The target was excisionase from Bifidobacterium.

Target sequence: MKDSNERPLPSDVPVEDTLTISEFLHSVHHPQEDMTRATIRFGQYAFNQYRKQYGRPPYTRRINGNGPVKVYLDPIEYIFLCSTYEQWRRRQQGKEHA

Starting minibinder sequence: NLSLREKLELFRKAMDTFLERVEDPKALEVMKALLEFFLETVERGTATVEGLEQFFESELSKFEFDEKSRRQGDKFFEAVIYMFRELKRAA

The two are predicted to dock like this:
């Protein structure tokens, strides 16, 4: 497949102006006992919603030699993450089971 | 599927959470003032891009900022303008 899922963070964007999914979940005080699962599952949900809304993948970067890791611009894309997180949480809490 | 009111509530929550991470008290003061001015003028139906920009520049002029704090403020302002344009598009 020729789908490009990587868009490296431009070198002129400071790292402190970005968030990973893990940092985002900590910033909204997601329960610590659920953090590993949420990082994976909300991370995939946010990635899919981001691509749907913007037509391209989120930026990526390396963190301490590890990567690539998806990063979101703070605060513009943080607004997107907050809205998407509320949608994801609603679905997890079973309102869709009714 | 979100109403305009629900979008504003989420926006306020997101921006308040961002403000928790702002270290410079002068920058925090300017950003809080801008957020409240935006929300107030939207409620009264008097918000304009020019008015928001003039208010932001007026508040910025009260202080001196390092590059990081000024960049944070500028990005915060951009987020406010983004939300204002979303509200206008939905109207």
């Amino acid at each position: 497949m020729k789908d490009s899922n990587e868009r490296p963070l431009p070198s002129d964007v400071p790292v402190e102006d970005t968030l990973t999914i893990s940092e985002f979940l900590h910033s909204v005080h997601h329960p610590q006992e659920d953090m590993t699962r949420a990082t994976i599952r909300f991370g995939q949900y946010a990635f899919n919603q981001y691509r749907k809304q913007y037509g391209r993948p989120p930026y990526t970067r390396r963190i301490n030699g590890n990567g690539p890791v998806k990063v979101y611009l703070d605060p513009i894309e943080y607004i997107f993450l907050c809205s998407t997180y509320e949608q994801w949480r609603r679905r997890q809490q079973g309102k869709e089971h009714a | 599927n979100l109403s305009l009111r629900e979008k504003l509530e989420l926006f306020r929550k997101a921006m308040d959470t961002f403000l928790e991470r702002v270290e410079d008290p002068k920058a925090l003061e300017v950003m809080k003032a801008l957020l409240e001015f935006f929300l107030e003028t939207v409620e009264r139906g008097t918000a304009t891009v020019e008015g928001l920009e003039q208010f932001f520049e007026s508040e910025l002029s009260k202080f001196e900022f390092d590059e990081k704090s000024r960049r944070q403020g500028d990005k915060f302002f951009e987020a406010v303008i983004y939300m204002f344009r979303e509200l206008k598009r939905a109207a």

All structures and effects on binding described here were computational predictions, not measurements.

## Variant 1: A79->Y

With A79->Y in helix 4, the binder was predicted to bind far worse than the starting design, which remained the baseline. The alanine had only grazed target P75, I76 and I79, and the variant could not be placed reliably on the target. There was probably too little room for an aromatic ring.

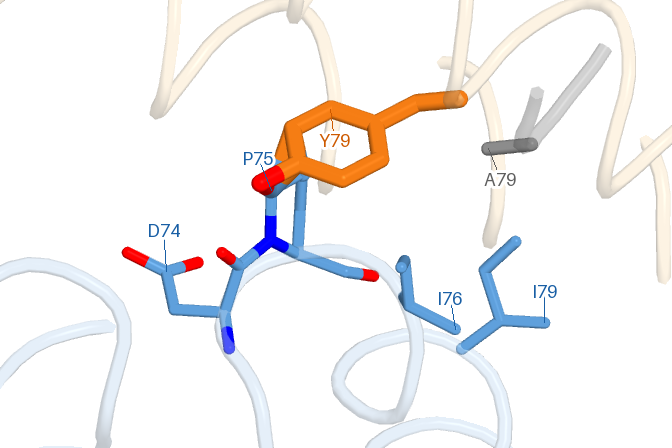
Binder A79->Y, with the old side chain gray, the new one orange, and target D74, P75, I76 and I79 blue. Throughout, dashed lines are the polar contacts of just the one model drawn; only those that persist from model to model count as bonds in the text.

## Variant 2: R71->F and E78->L

Pairing R71->F with E78->L in helix 4 gave a much poorer predicted binder. In the baseline, R71 lay against target P14 and formed salt bridges with target E16 and D17, while binder E78 just brushed target I76. Phenylalanine cannot form those bridges, but with two substitutions and no dependable model of the complex, neither could be blamed alone.

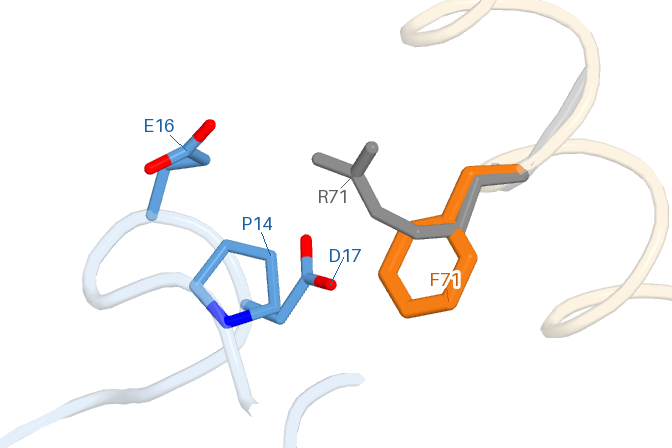
Binder R71->F, overlaid on the baseline pose, with target P14, E16 and D17.

## Variant 3: E78->I and A79->W

The combination of E78->I and A79->W underperformed badly in silico. Both original residues had made only glancing contact around target I76, and the variant's binding position was uncertain. Crowding by tryptophan would fit the A79->Y result, although removing the neighboring charge could also have mattered.

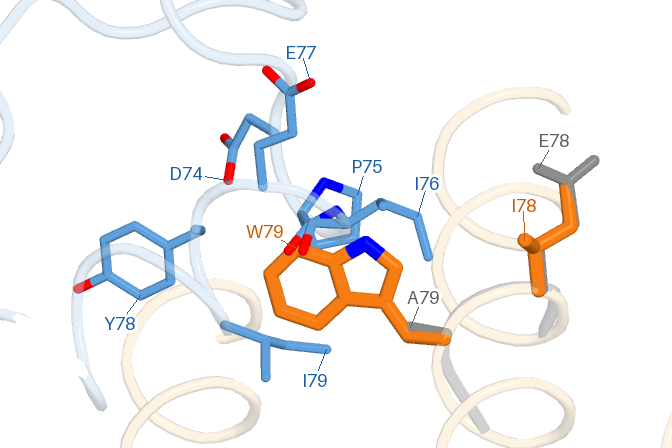
Binder E78->I and A79->W, overlaid on the baseline pose, with target D74 through I79.

## Variant 4: A14->L

A14->L in helix 1 was expected to make a far weaker binder. The alanine's methyl group had nestled against Y78, I79 and C82 on a target helix. No reliable complex emerged with leucine, which suggested that this hydrophobic spot was too tight for the larger side chain.

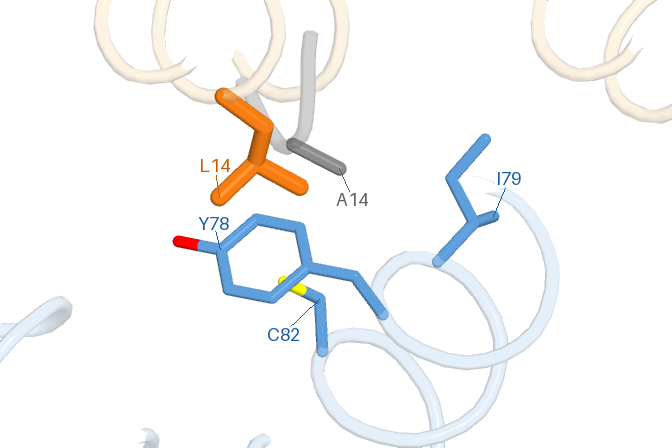
Binder A14->L beside target Y78, I79 and C82.

## Variant 5: R21->G

The R21->G variant was far inferior by the score. It removed a salt bridge between binder helix 1 and D74 in a target loop, and its placement was unresolved. The lost charge pair was a plausible cause, and glycine's flexibility may also have loosened the helix.

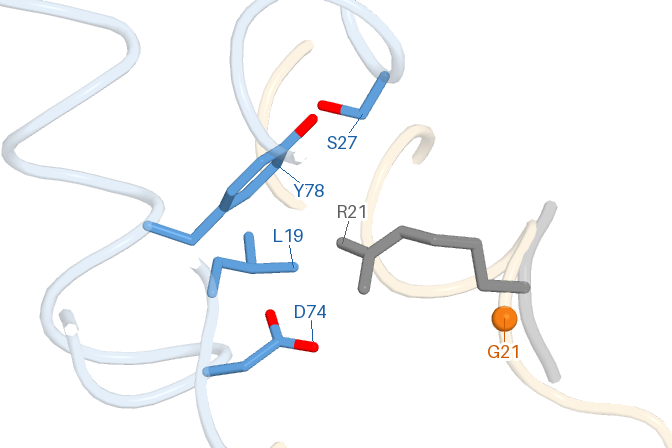
Binder R21->G, overlaid on the baseline pose, with target L19, S27, D74 and Y78.

## Variant 6: E78->F

On its own, E78->F was predicted to weaken binding. Binder E78 had scarcely reached target I76, and the variant gave no trustworthy arrangement to inspect. The contacts therefore did not explain the decline, though a nearby hydrophobic residue was evidently no guarantee that a ring would help.

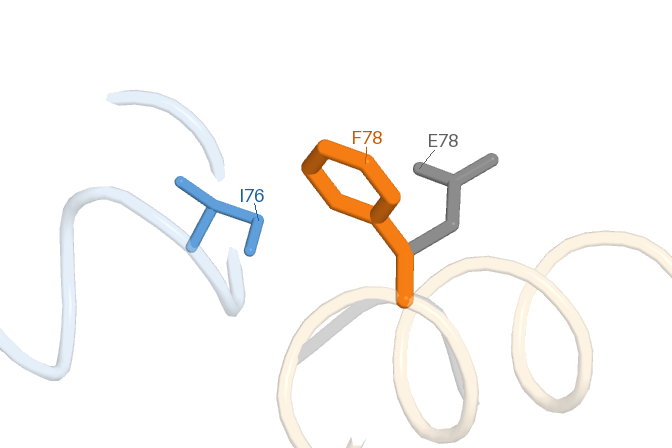
Binder E78->F, overlaid on the baseline pose, with target I76.

## Variant 7: F18->A

F18->A in helix 1 underperformed in silico, leaving the starting design as the baseline. The phenyl ring had rested on target D74 and P75. Alanine was probably too short to cover that stretch of loop, although the variant's own contacts could not be established.

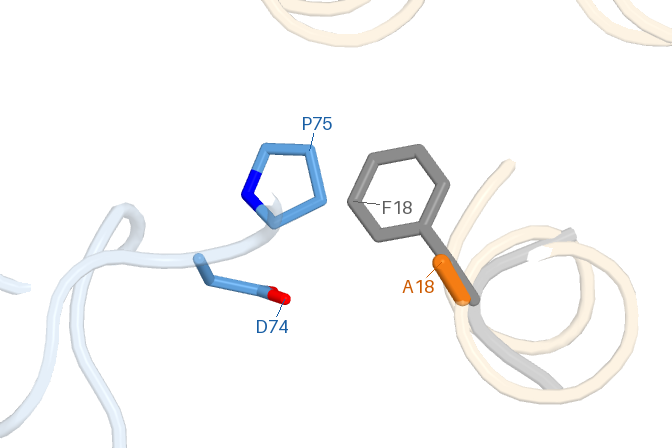
Binder F18->A, overlaid on the baseline pose, with target D74 and P75.

## Variant 8: L10->E

With L10->E in helix 1, the design was predicted to bind far better and became the baseline. Leucine had simply leaned against target S83, whereas glutamate formed a hydrogen bond with it. A carboxylate likely suited this polar spot better than a hydrocarbon did.

Other contacts shifted too and may have contributed. Binder E20 gained a hydrogen bond to target H29, and target Y78 gained contact with binder F18 while losing it with binder A14.

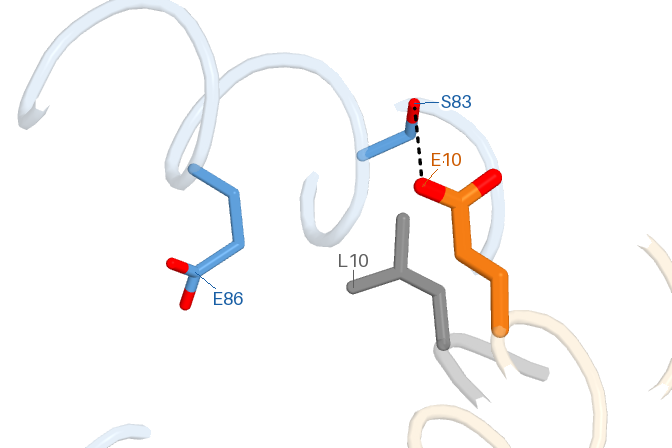
Binder L10->E beside target S83 and E86.

## Variant 9: R21->K and F76->Y

Together, R21->K and F76->Y produced a much poorer predicted binder than the new baseline. R21 had paired with target D74 and lain against target Y78, while F76 in binder helix 4 only skimmed target P75. Lysine kept the charge but may have lacked arginine's reach and hydrogen-bonding geometry. The modelled complex was unreliable, however, and the added tyrosine hydroxyl could also have been responsible.

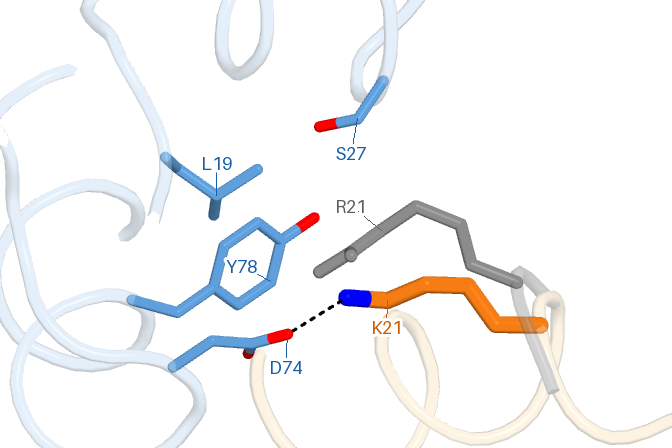
Binder R21->K among target L19, S27, D74 and Y78.

## Variant 10: D16->E and M83->H

The variant carrying D16->E and M83->H outperformed the baseline in silico, and both substitutions were carried forward. Position 16 in helix 1 made no consistent target contact with either side chain. Neither had M83 in helix 4, but histidine there hydrogen-bonded to the backbone of target I76 and pressed against target I79. Binder A79 also settled onto target P75.

Histidine's ability to offer both a polar nitrogen and a flat packing surface made it the likelier contributor, but neither substitution was tested alone.

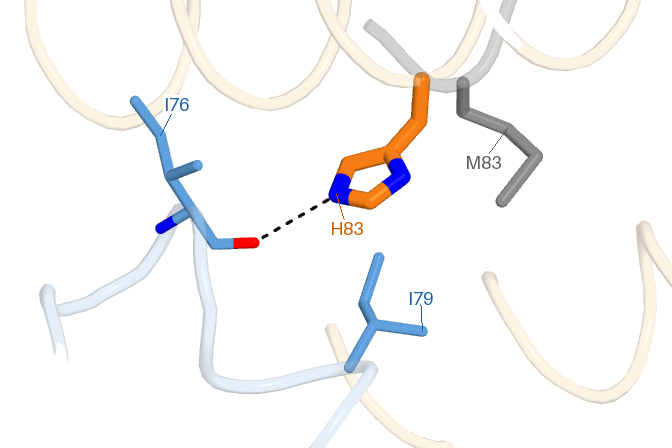
Binder M83->H beside target I76 and I79.

## Variant 11: F18->Y

F18->Y was expected to give a stronger binder and joined the baseline. Tyrosine kept the ring's contacts with target D74, P75 and Y78, and nearby binder M15 gained contact with target Y78. No hydrogen bond appeared for the new hydroxyl, so the benefit may have come from a closer fit of helix 1.

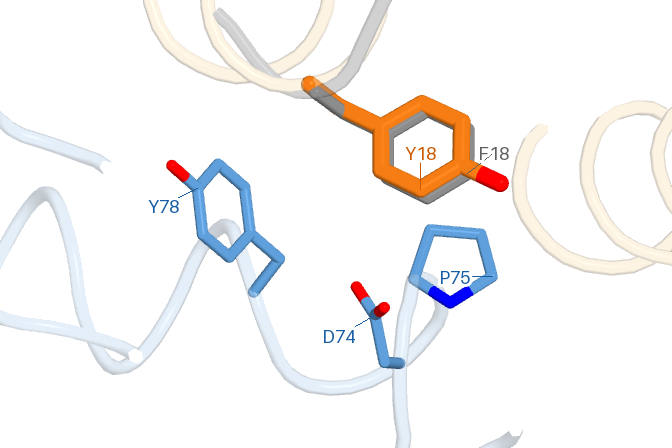
Binder F18->Y with target D74, P75 and Y78.

## Variant 12: E78->I

Tested alone, E78->I was far inferior to the baseline by the score. Isoleucine, like glutamate, made only marginal contact with target I76, so the contacts offered no explanation. Taken with E78->F, the result suggested that this position favored a polar or acidic side chain. Isoleucine's branching near the backbone may also have suited helix 4 poorly.

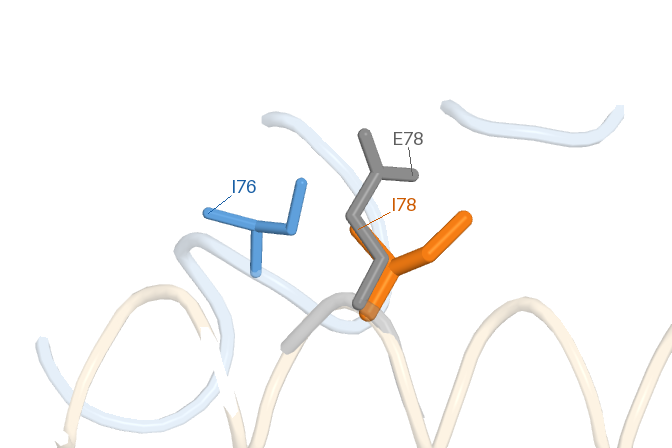
Binder E78->I near target I76.

## Variant 13: R71->T

The R71->T variant was predicted to bind worse. In this baseline, arginine formed a salt bridge with target D17, whereas threonine made no lasting contact with the target. A short, neutral side chain presumably lacked both the reach and the charge to engage that acidic loop.

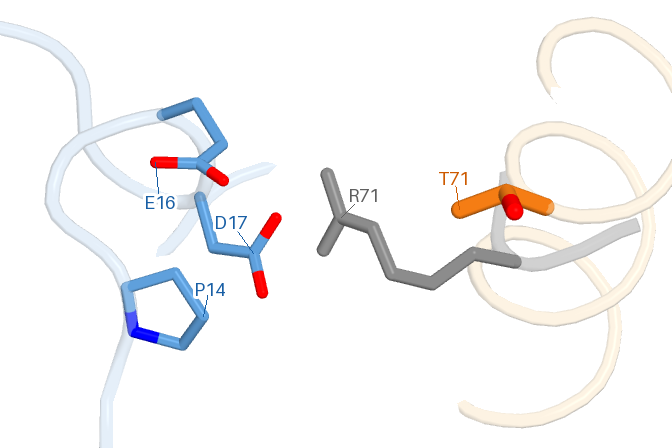
Binder R71->T with target P14, E16 and D17.

## Variant 14: E78->D

E78->D left predicted binding about the same, and the baseline kept its glutamate. The shorter aspartate gave up the faint contact with target I76 at no apparent cost. This supported the idea that charge or polarity mattered more here than touching the target.

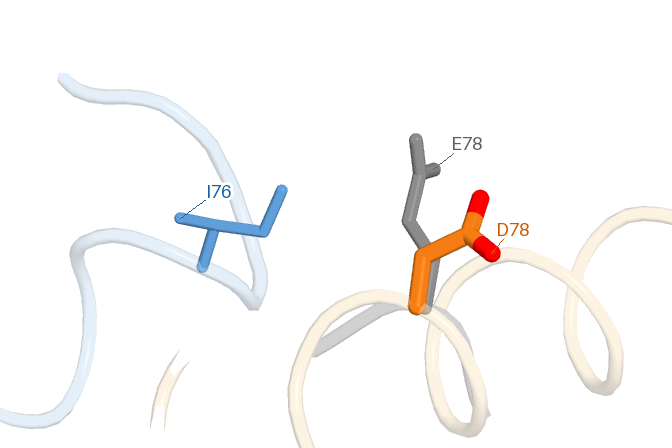
Binder E78->D near target I76.

## Variant 15: A79->W

As a single substitution, A79->W underperformed the baseline by a wide margin in silico. Alanine had sat against target P75 and I76. Tryptophan kept those contacts, reached target Y78 and hydrogen-bonded to the backbone of target P75. Elsewhere, binder E10 gained contact with target I79, while binder M15 lost its contact with target Y78.

The added contacts thus did not mean a better fit. As with tyrosine at this position, the bulky ring probably disturbed how the binder's helices sat on the target.

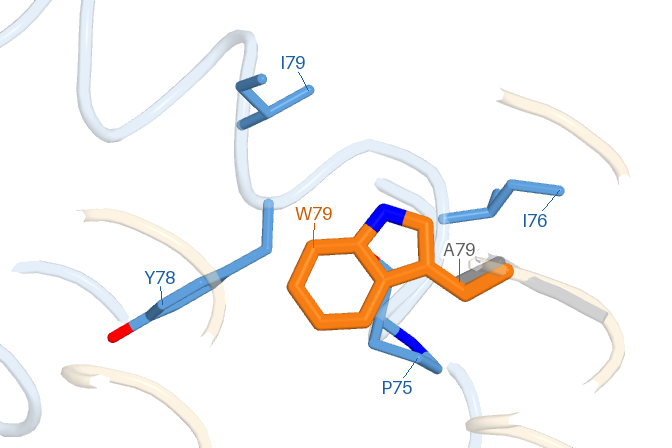
Binder A79->W among target P75, I76, Y78 and I79.

## Variant 16: E10->K and T17->P

Combining E10->K and T17->P in helix 1 yielded a far weaker predicted binder. Lysine lost the hydrogen bond to target S83 and hardly met that residue, while proline retained threonine's contact with target Y78. Binder M15 also came away from target Y78, and binder E20 lost its hydrogen bond to target H29. The charge reversal, a helix distorted by proline, or both could have caused the decline.

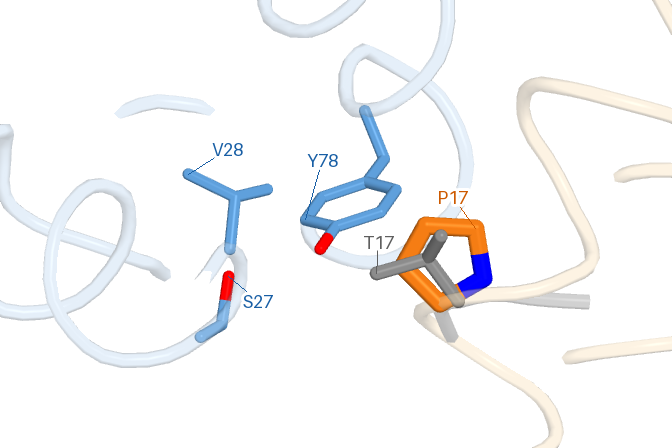
Binder T17->P beside target S27, V28 and Y78.

## The best design and the target's preferences

The best design overall was variant 11, which carried L10->E, D16->E, F18->Y and M83->H. It was predicted to bind far better than the starting design, and its interface was modelled with confidence.

Final sequence: NLSLREKLEEFRKAMETYLERVEDPKALEVMKALLEFFLETVERGTATVEGLEQFFESELSKFEFDEKSRRQGDKFFEAVIYHFRELKRAA

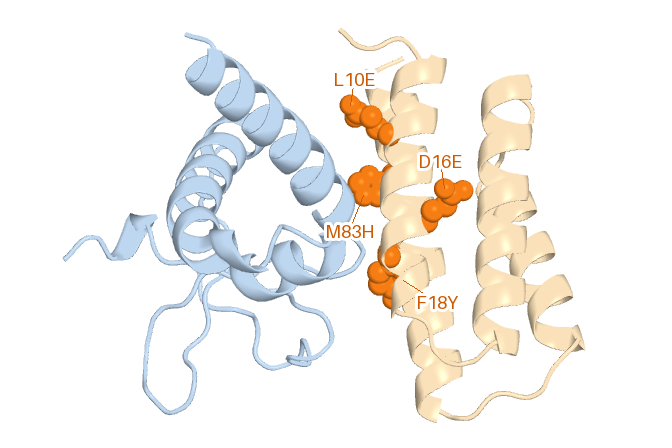
The final complex, with the target pale blue, the binder pale orange and side chains that differ from the start as orange spheres.

The predictions favored a binder whose helices 1 and 4 fitted closely around the target's loop and helix from D74 to S83. On helix 1, F11, A14, M15 and T17 together covered target Y78, I79 and C82. An aromatic ring at binder position 18, preferably tyrosine, lay over target D74, P75 and Y78. On helix 4, A79 met target P75 and I76, and Y82 also rested on target I76. Histidine at binder position 83 reached the target backbone, though its benefit was seen only alongside D16->E.

Around this core, the predictions favored polar partners: glutamate at binder position 10 for target S83, and arginines at positions 21 and 71 for target D74 and D17, respectively. Binder E20 added a hydrogen bond to target H29 and binder K75 a salt bridge to target D17, but neither was varied. Binder position 78 did best as glutamate or aspartate despite making little contact.

The predictions disfavored bulky replacements for binder A14 or A79, hydrophobic residues at position 78, and removal of the ring at position 18 or either interface arginine. Lysine at binder position 10 or 21, proline at 17 and tyrosine at 76 also warranted caution, although each appeared only with a second substitution.